User: The target is the plasmid stabilization protein from Methylocystis, and the binder is a nanobody, numbered sequentially along its chain.

Target: MTRKVAFSNATLRDLDEIFEYLAEQSQDLARARRLLDSILDHLEKIASFSTMFGRPRDELALGLRGFAYKKYVIYLRYEGKSLLVVNILHARRDAQALFGPEGGPSP

Starting binder: QVQLQESGGGLVQAGGSLRLSCAASGSNVSLNNPGWYRQAPGKQREFVAISLRIFAFYAGSVKGRFTISRDNAKNTVYLQMNSLEPEDTAVYYCNVLQGGVNYWGQGTQVTVSA

All structures and effects discussed here come from computation rather than experiment.

What happens when the binder's Phe55 goes to Tyr and Leu97 to Ala?

Expert: The predicted effect is strongly negative. In the starting design, Phe55 sits among the target's Phe7, Leu12, Leu15 and Leu40, while Leu97 rests against target Arg33. The variant has no reliable placement on the target. A hydroxyl may be unwelcome in that greasy patch, and alanine may be too short to reach Arg33, but the two effects cannot be separated.

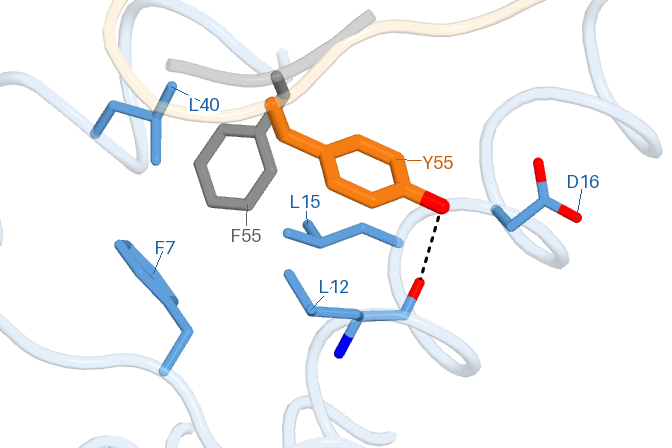
Phe55 to Tyr is shown with the old side chain in gray, the new one in orange, and target Phe7, Leu12, Leu15, Asp16 and Leu40 in blue. The close-ups each come from a single predicted structure, whose polar contacts are dashed; the discussion ignores those that don't recur across predictions.

User: From the starting design again, what about Gly35 to Pro with Leu97 to Lys?

Expert: This variant is predicted to bind worse. Lys97 gives up leucine's contact with target Arg33 and only grazes the target's Asp28 and Ala30, while position 35 stays marginal. The binder's Asn33 and Tyr37 lose hydrogen bonds to Arg33, and its Arg53 loses one to the backbone of target Asp37. A new salt bridge from binder Lys63 to target Asp16 apparently does not compensate.

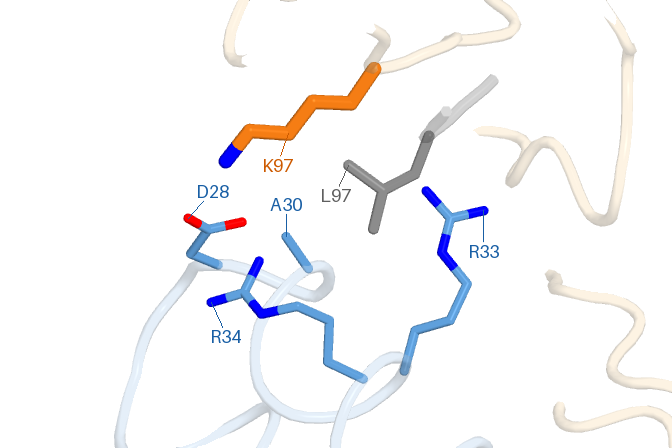
Leu97 to Lys appears near target Asp28, Ala30, Arg33 and Arg34, with the old binder overlaid on the new pose.

User: What does Gly100 to Asp do?

Expert: It is predicted to boost binding. Gly100, in the binder's CDR3 loop, hardly reaches target Arg34, whereas aspartate forms a salt bridge with it. As this is the only replacement, the new pairing of opposite charges is the likely cause. This variant becomes the working design.

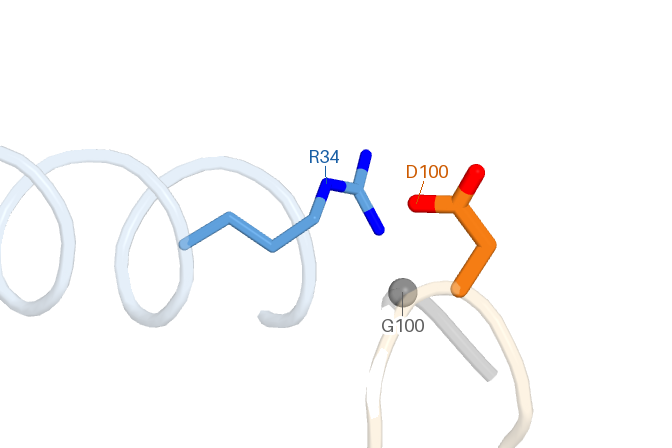
Gly100 to Asp is shown beside target Arg34.

User: On that background, how do Leu52 to Phe and Asn95 to Gln fare?

Expert: The result is expected to be a much weaker binder. Phe52 meets the same target residues as leucine, Leu36, Asp37 and Leu40, and Gln95 keeps the hydrogen bond to target Arg33. However, binder Asn33 loses a hydrogen bond to Arg33, and binder Tyr37 loses contact with target Leu29. One or both larger side chains may nudge their neighbors out of position.

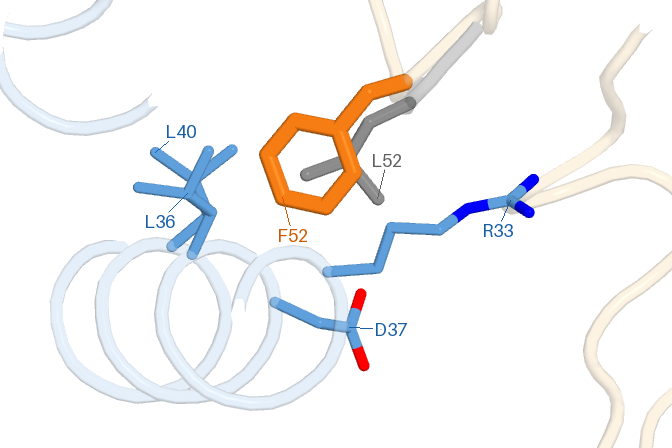
Leu52 to Phe is drawn with target Arg33, Leu36, Asp37 and Leu40.

User: And Arg53 to Ser together with Ile54 to Ser?

Expert: The pair is predicted to diminish binding sharply. In the working design, Arg53 forms salt bridges with the target's Asp37, Asp41 and Glu44, hydrogen-bonds to the Asp37 backbone and lies against Leu40. Binder Ile54 touches target Phe7. No dependable complex emerges for the variant, plausibly because small, neutral serines supply neither the charge nor the nonpolar surface.

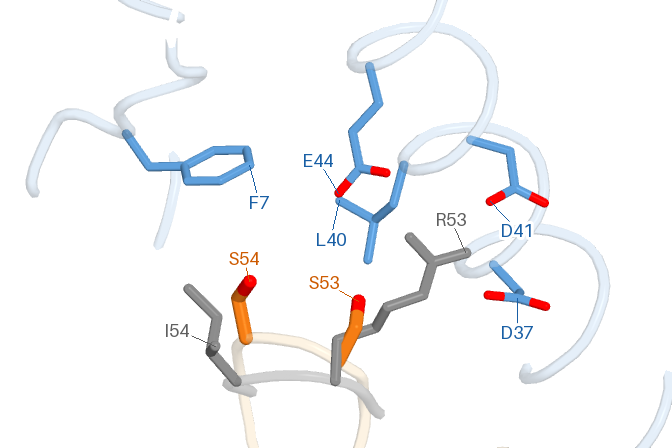
Arg53 to Ser and Ile54 to Ser are overlaid on the earlier pose, with target Phe7, Asp37, Leu40, Asp41 and Glu44.

User: What about Leu52 to Arg with Asn95 to Ser?

Expert: This variant is predicted to bind far worse, and its position on the target is uncertain. Arginine brings a charge to where leucine meets the target's Leu36 and Leu40, and serine may be too short to keep asparagine's hydrogen bond to target Arg33. Either could be responsible.

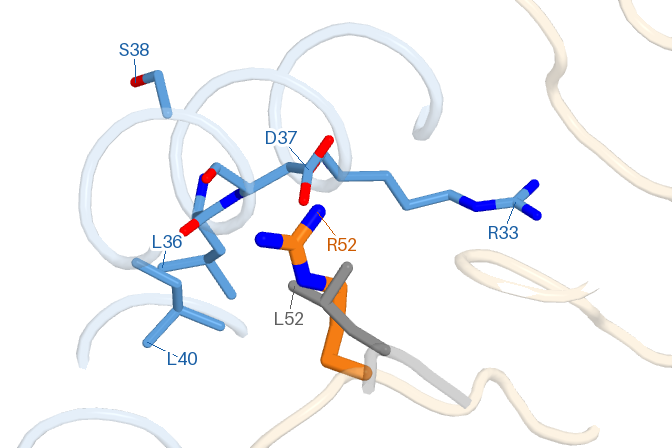
Leu52 to Arg is overlaid on the earlier pose, with target Arg33, Leu36, Asp37, Ser38 and Leu40.

User: How does Arg53 to Tyr do by itself?

Expert: Its predicted effect is negative. Tyrosine lies against the target's Leu40 and Asp41 and hydrogen-bonds to Asp41, so it still fits the site. But the salt bridges to target Asp37, Asp41 and Glu44 are gone, which suggests that a neutral hydrogen bond is a poor substitute for positive charge on this acidic surface.

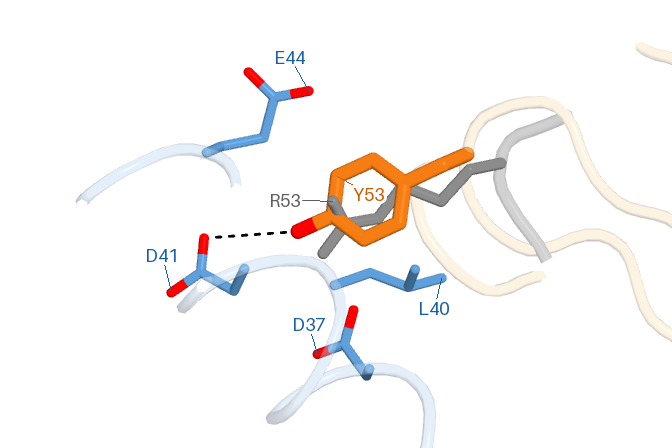
Arg53 to Tyr is shown with target Asp37, Leu40, Asp41 and Glu44.

User: And Arg53 to Ile?

Expert: A far weaker binder is expected, with no trustworthy bound arrangement. Isoleucine has neither arginine's charge nor tyrosine's ability to hydrogen-bond through its side chain. It probably leaves the target's acidic residues without a partner, which would explain why it fares worse than tyrosine.

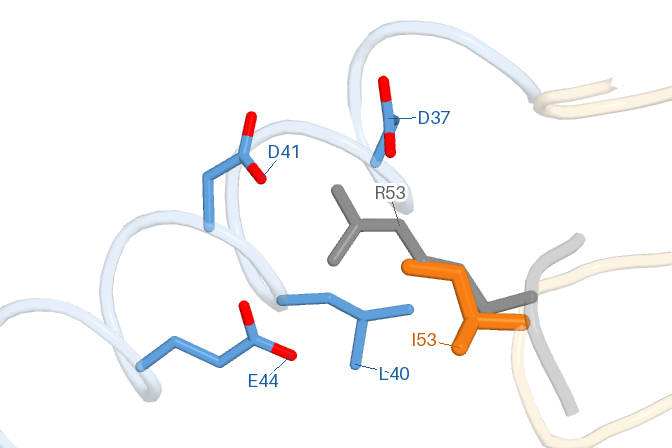
Arg53 to Ile is overlaid on the earlier pose, beside target Asp37, Leu40, Asp41 and Glu44.

User: What comes of Leu52 to Ile with Phe55 to Leu?

Expert: This combination is predicted to bind better. Ile52 keeps the target's Leu36 and Asp37 and trades Leu40 for Arg33. Leu55 retains target Leu15 and Leu40 but leaves Phe7 and Leu12. Binder Asn33 gains a hydrogen bond to the Arg33 backbone, while binder Arg53 settles against target Asp41 and loses its bond to the Asp37 backbone.

Both positions stay hydrophobic, and their new shapes may seat the loop more comfortably, though neither can be credited alone. Both join Asp100 in the working design.

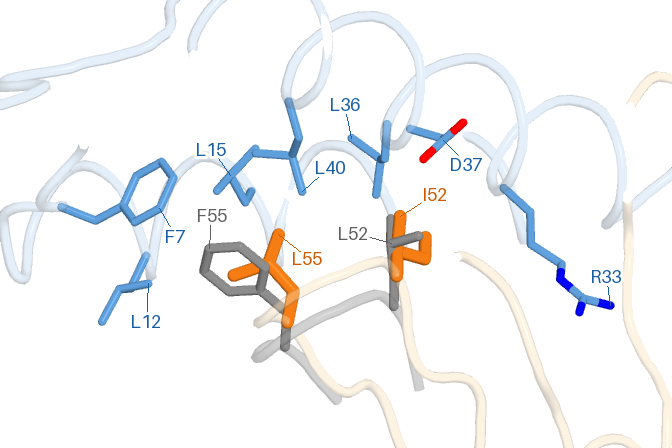
Leu52 to Ile and Phe55 to Leu are shown among target Phe7, Leu12, Leu15, Arg33, Leu36, Asp37 and Leu40.

User: What does Leu97 to Phe do?

Expert: Predicted binding is essentially unchanged. Leu97 here contacts the target's Ala30 and Arg33, and the ring extends that to Arg34. Elsewhere, gains such as a salt bridge from binder Lys63 to target Glu20 come with losses such as binder Asn33's bond to the Arg33 backbone. These may cancel out, and the working design keeps leucine.

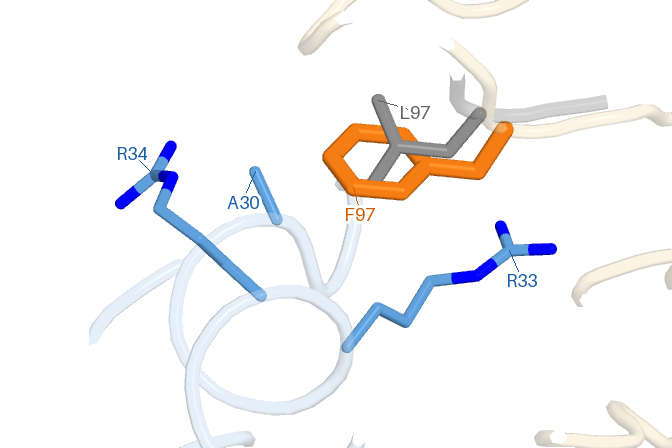
Leu97 to Phe is drawn with target Ala30, Arg33 and Arg34.

User: How about Asn33 to His with Phe57 to Ala?

Expert: The predicted effect is heavily negative, and the binder cannot be placed with confidence. Its Asn33 normally hydrogen-bonds to both the side chain and backbone of target Arg33, while Phe57 covers the target's Asp16, Phe19 and Leu36. Histidine may not reproduce that bonding geometry, and alanine removes the ring altogether. Their shares of the loss are unknown.

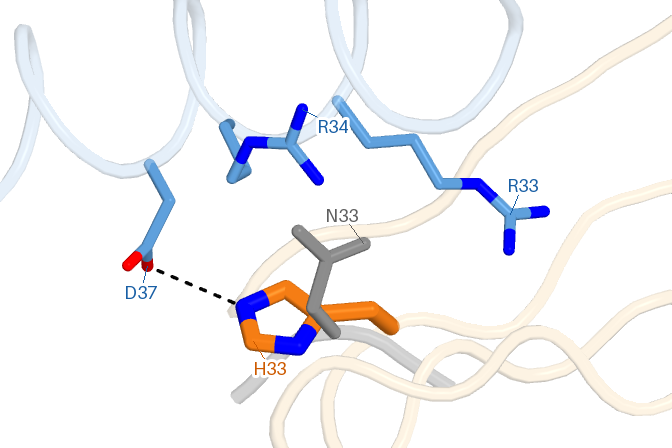
Asn33 to His is shown near target Arg33, Arg34 and Asp37.

User: What happens with Gly99 to Asp?

Expert: The predicted effect is neutral. Gly99 only brushes target Arg34, and aspartate here finds no lasting partner, while binder Leu97 slips away from target Ala30. Compared with position 100, this suggests that an added charge helps only where it can reach its counterpart. Gly99 stays.

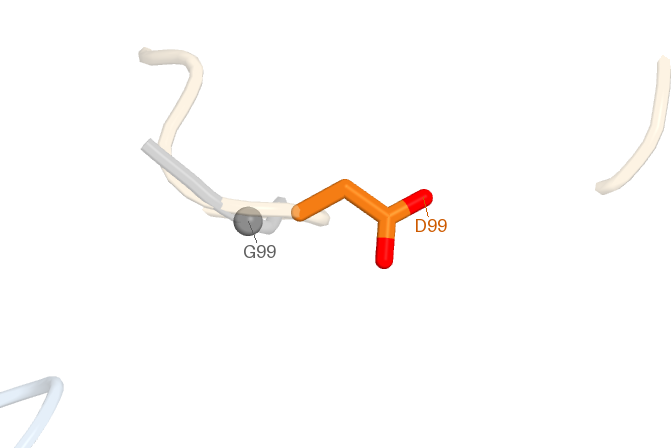
Gly99 to Asp is shown with no target residue close enough to draw.

User: And Ile50 to Asp?

Expert: That replacement is predicted to diminish binding greatly. Ile50 nestles against the target's Phe19, Leu29 and Arg33. Aspartate gains a salt bridge to Arg33 but loses Leu29, and the binder's Asn33 and Tyr37 lose hydrogen bonds to that same arginine. Despite some new contacts from binder Arg53 and Phe57, a charge in this nonpolar spot appears to disrupt more than it adds.

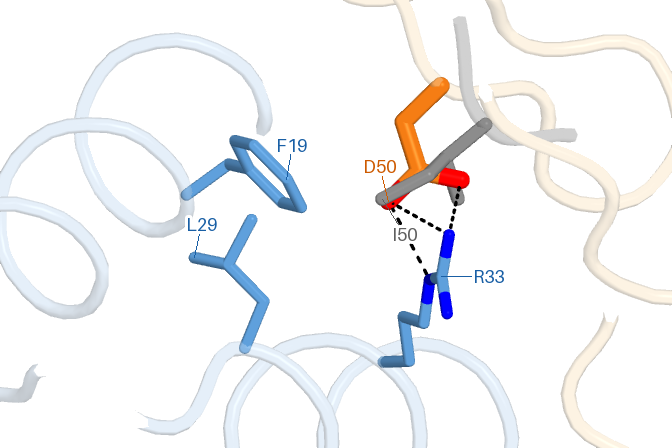
Ile50 to Asp is drawn with target Phe19, Leu29 and Arg33.

User: What about Pro34 to Thr with Ile54 to Val?

Expert: This variant is expected to be a stronger binder. Position 34 makes only glancing contact with target Arg33 before and after, and the shorter Val54 draws back from target Phe7. The contacts do not explain the gain. Both replacements are carried into the working design.

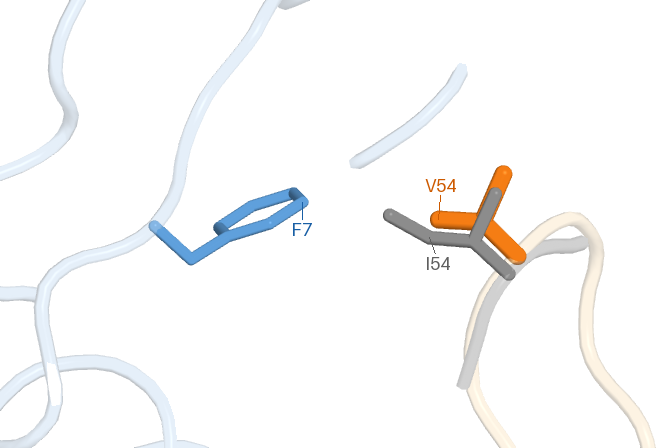
Ile54 to Val is shown beside target Phe7.

User: How do Ile50 to Lys and Arg53 to Lys fare?

Expert: The variant is predicted to bind much worse and has no convincing docked position. Lys50 would put a positive charge beside the target's Phe19, Leu29 and already positive Arg33. Lys53 keeps its charge but lacks the broad guanidinium group that bridges target Asp37 and Asp41. Since they come together, it remains open whether lysine alone would serve at 53.

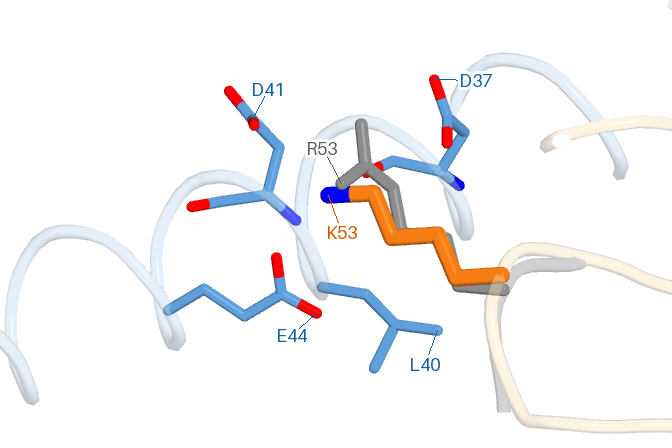
Arg53 to Lys is overlaid on the earlier pose, with target Asp37, Leu40, Asp41 and Glu44.

User: What follows from Leu55 to Asp with Leu97 to Val?

Expert: A large negative effect is predicted. Leu55 lies against the target's Leu15 and Leu40, and Leu97 against its Arg33, but the variant's contacts are too uncertain to describe. Burying a carboxylate among leucines is probably costly, and the shorter valine may add to the loss.

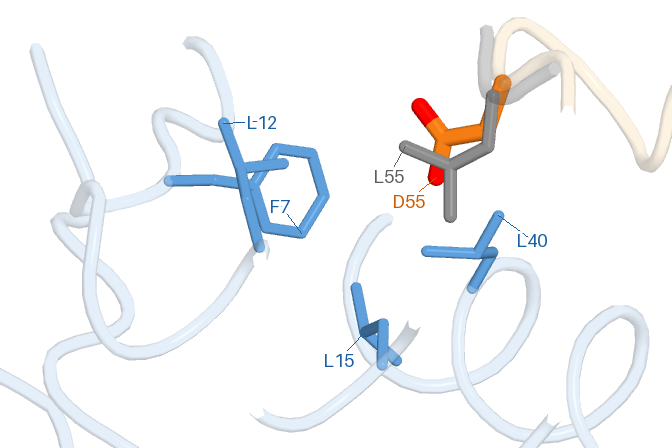
Leu55 to Asp is overlaid on the earlier pose, among target Phe7, Leu12, Leu15 and Leu40.

User: And Val54 to Pro with Asn102 to Asp?

Expert: Together they are predicted to diminish binding. Both remain peripheral: Pro54 skims target Phe7, as valine does, along with Leu40, and position 102 shifts its faint contacts from target Asp28 and Arg33 to Ala30 and Arg33. Meanwhile binder Ile50 loses the target's Phe19 and Leu29, so the harm may be indirect, through a change in how the binder sits. Neither is kept.

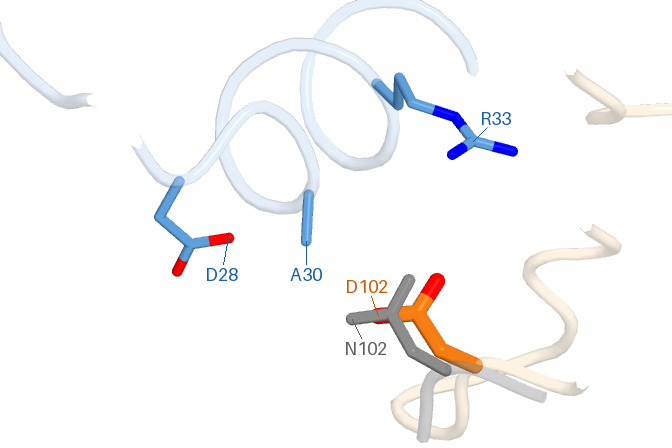
Asn102 to Asp is shown near target Asp28, Ala30 and Arg33.

User: Which design is best overall?

Expert: It is the working design carrying Pro34 to Thr, Leu52 to Ile, Ile54 to Val, Phe55 to Leu and Gly100 to Asp. It is predicted to bind far better than the starting design, and its interface is modelled with confidence.

Final binder: QVQLQESGGGLVQAGGSLRLSCAASGSNVSLNNTGWYRQAPGKQREFVAISIRVLAFYAGSVKGRFTISRDNAKNTVYLQMNSLEPEDTAVYYCNVLQGDVNYWGQGTQVTVSA

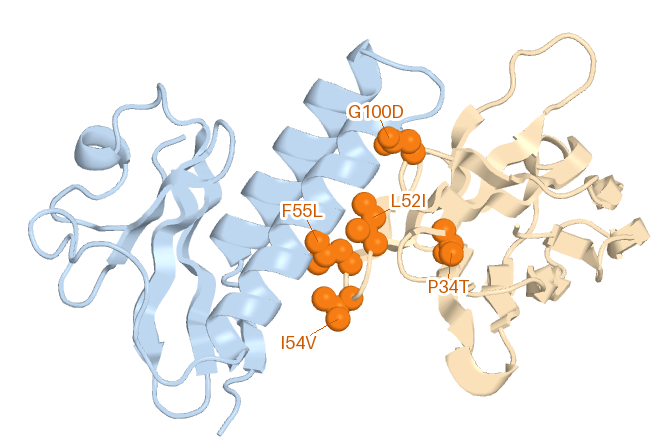
The whole final complex shows the target in pale blue and the binder in pale orange, with side chains that differ from the start as orange spheres.

User: What does this target want from a binder?

Expert: The predictions favor a binder that surrounds target Arg33, with hydrogen bonds from the neutral Asn33, Tyr37 and Asn95 and nonpolar support from Ile50, Ile52 and Leu97, where phenylalanine is also tolerated at 97. They favor hydrophobic cover nearby: binder Phe47 and Ile50 over target Phe19 and Leu29, binder Phe57 over target Phe19 and Leu36, and binder Leu55 over target Leu15 and Leu40. Charge is favored at specific sites, with binder Arg53 facing target Asp37 and Asp41, and binder Asp100 facing target Arg34.

The predictions argue against neutral replacements for Arg53 and against charge at binder position 50, even when it makes a salt bridge. Less certainly, because the evidence comes from paired replacements, they disfavor charge or extra bulk at 52, polar groups at 55, removing the ring at 57, and changes that loosen the hydrogen bonds around target Arg33.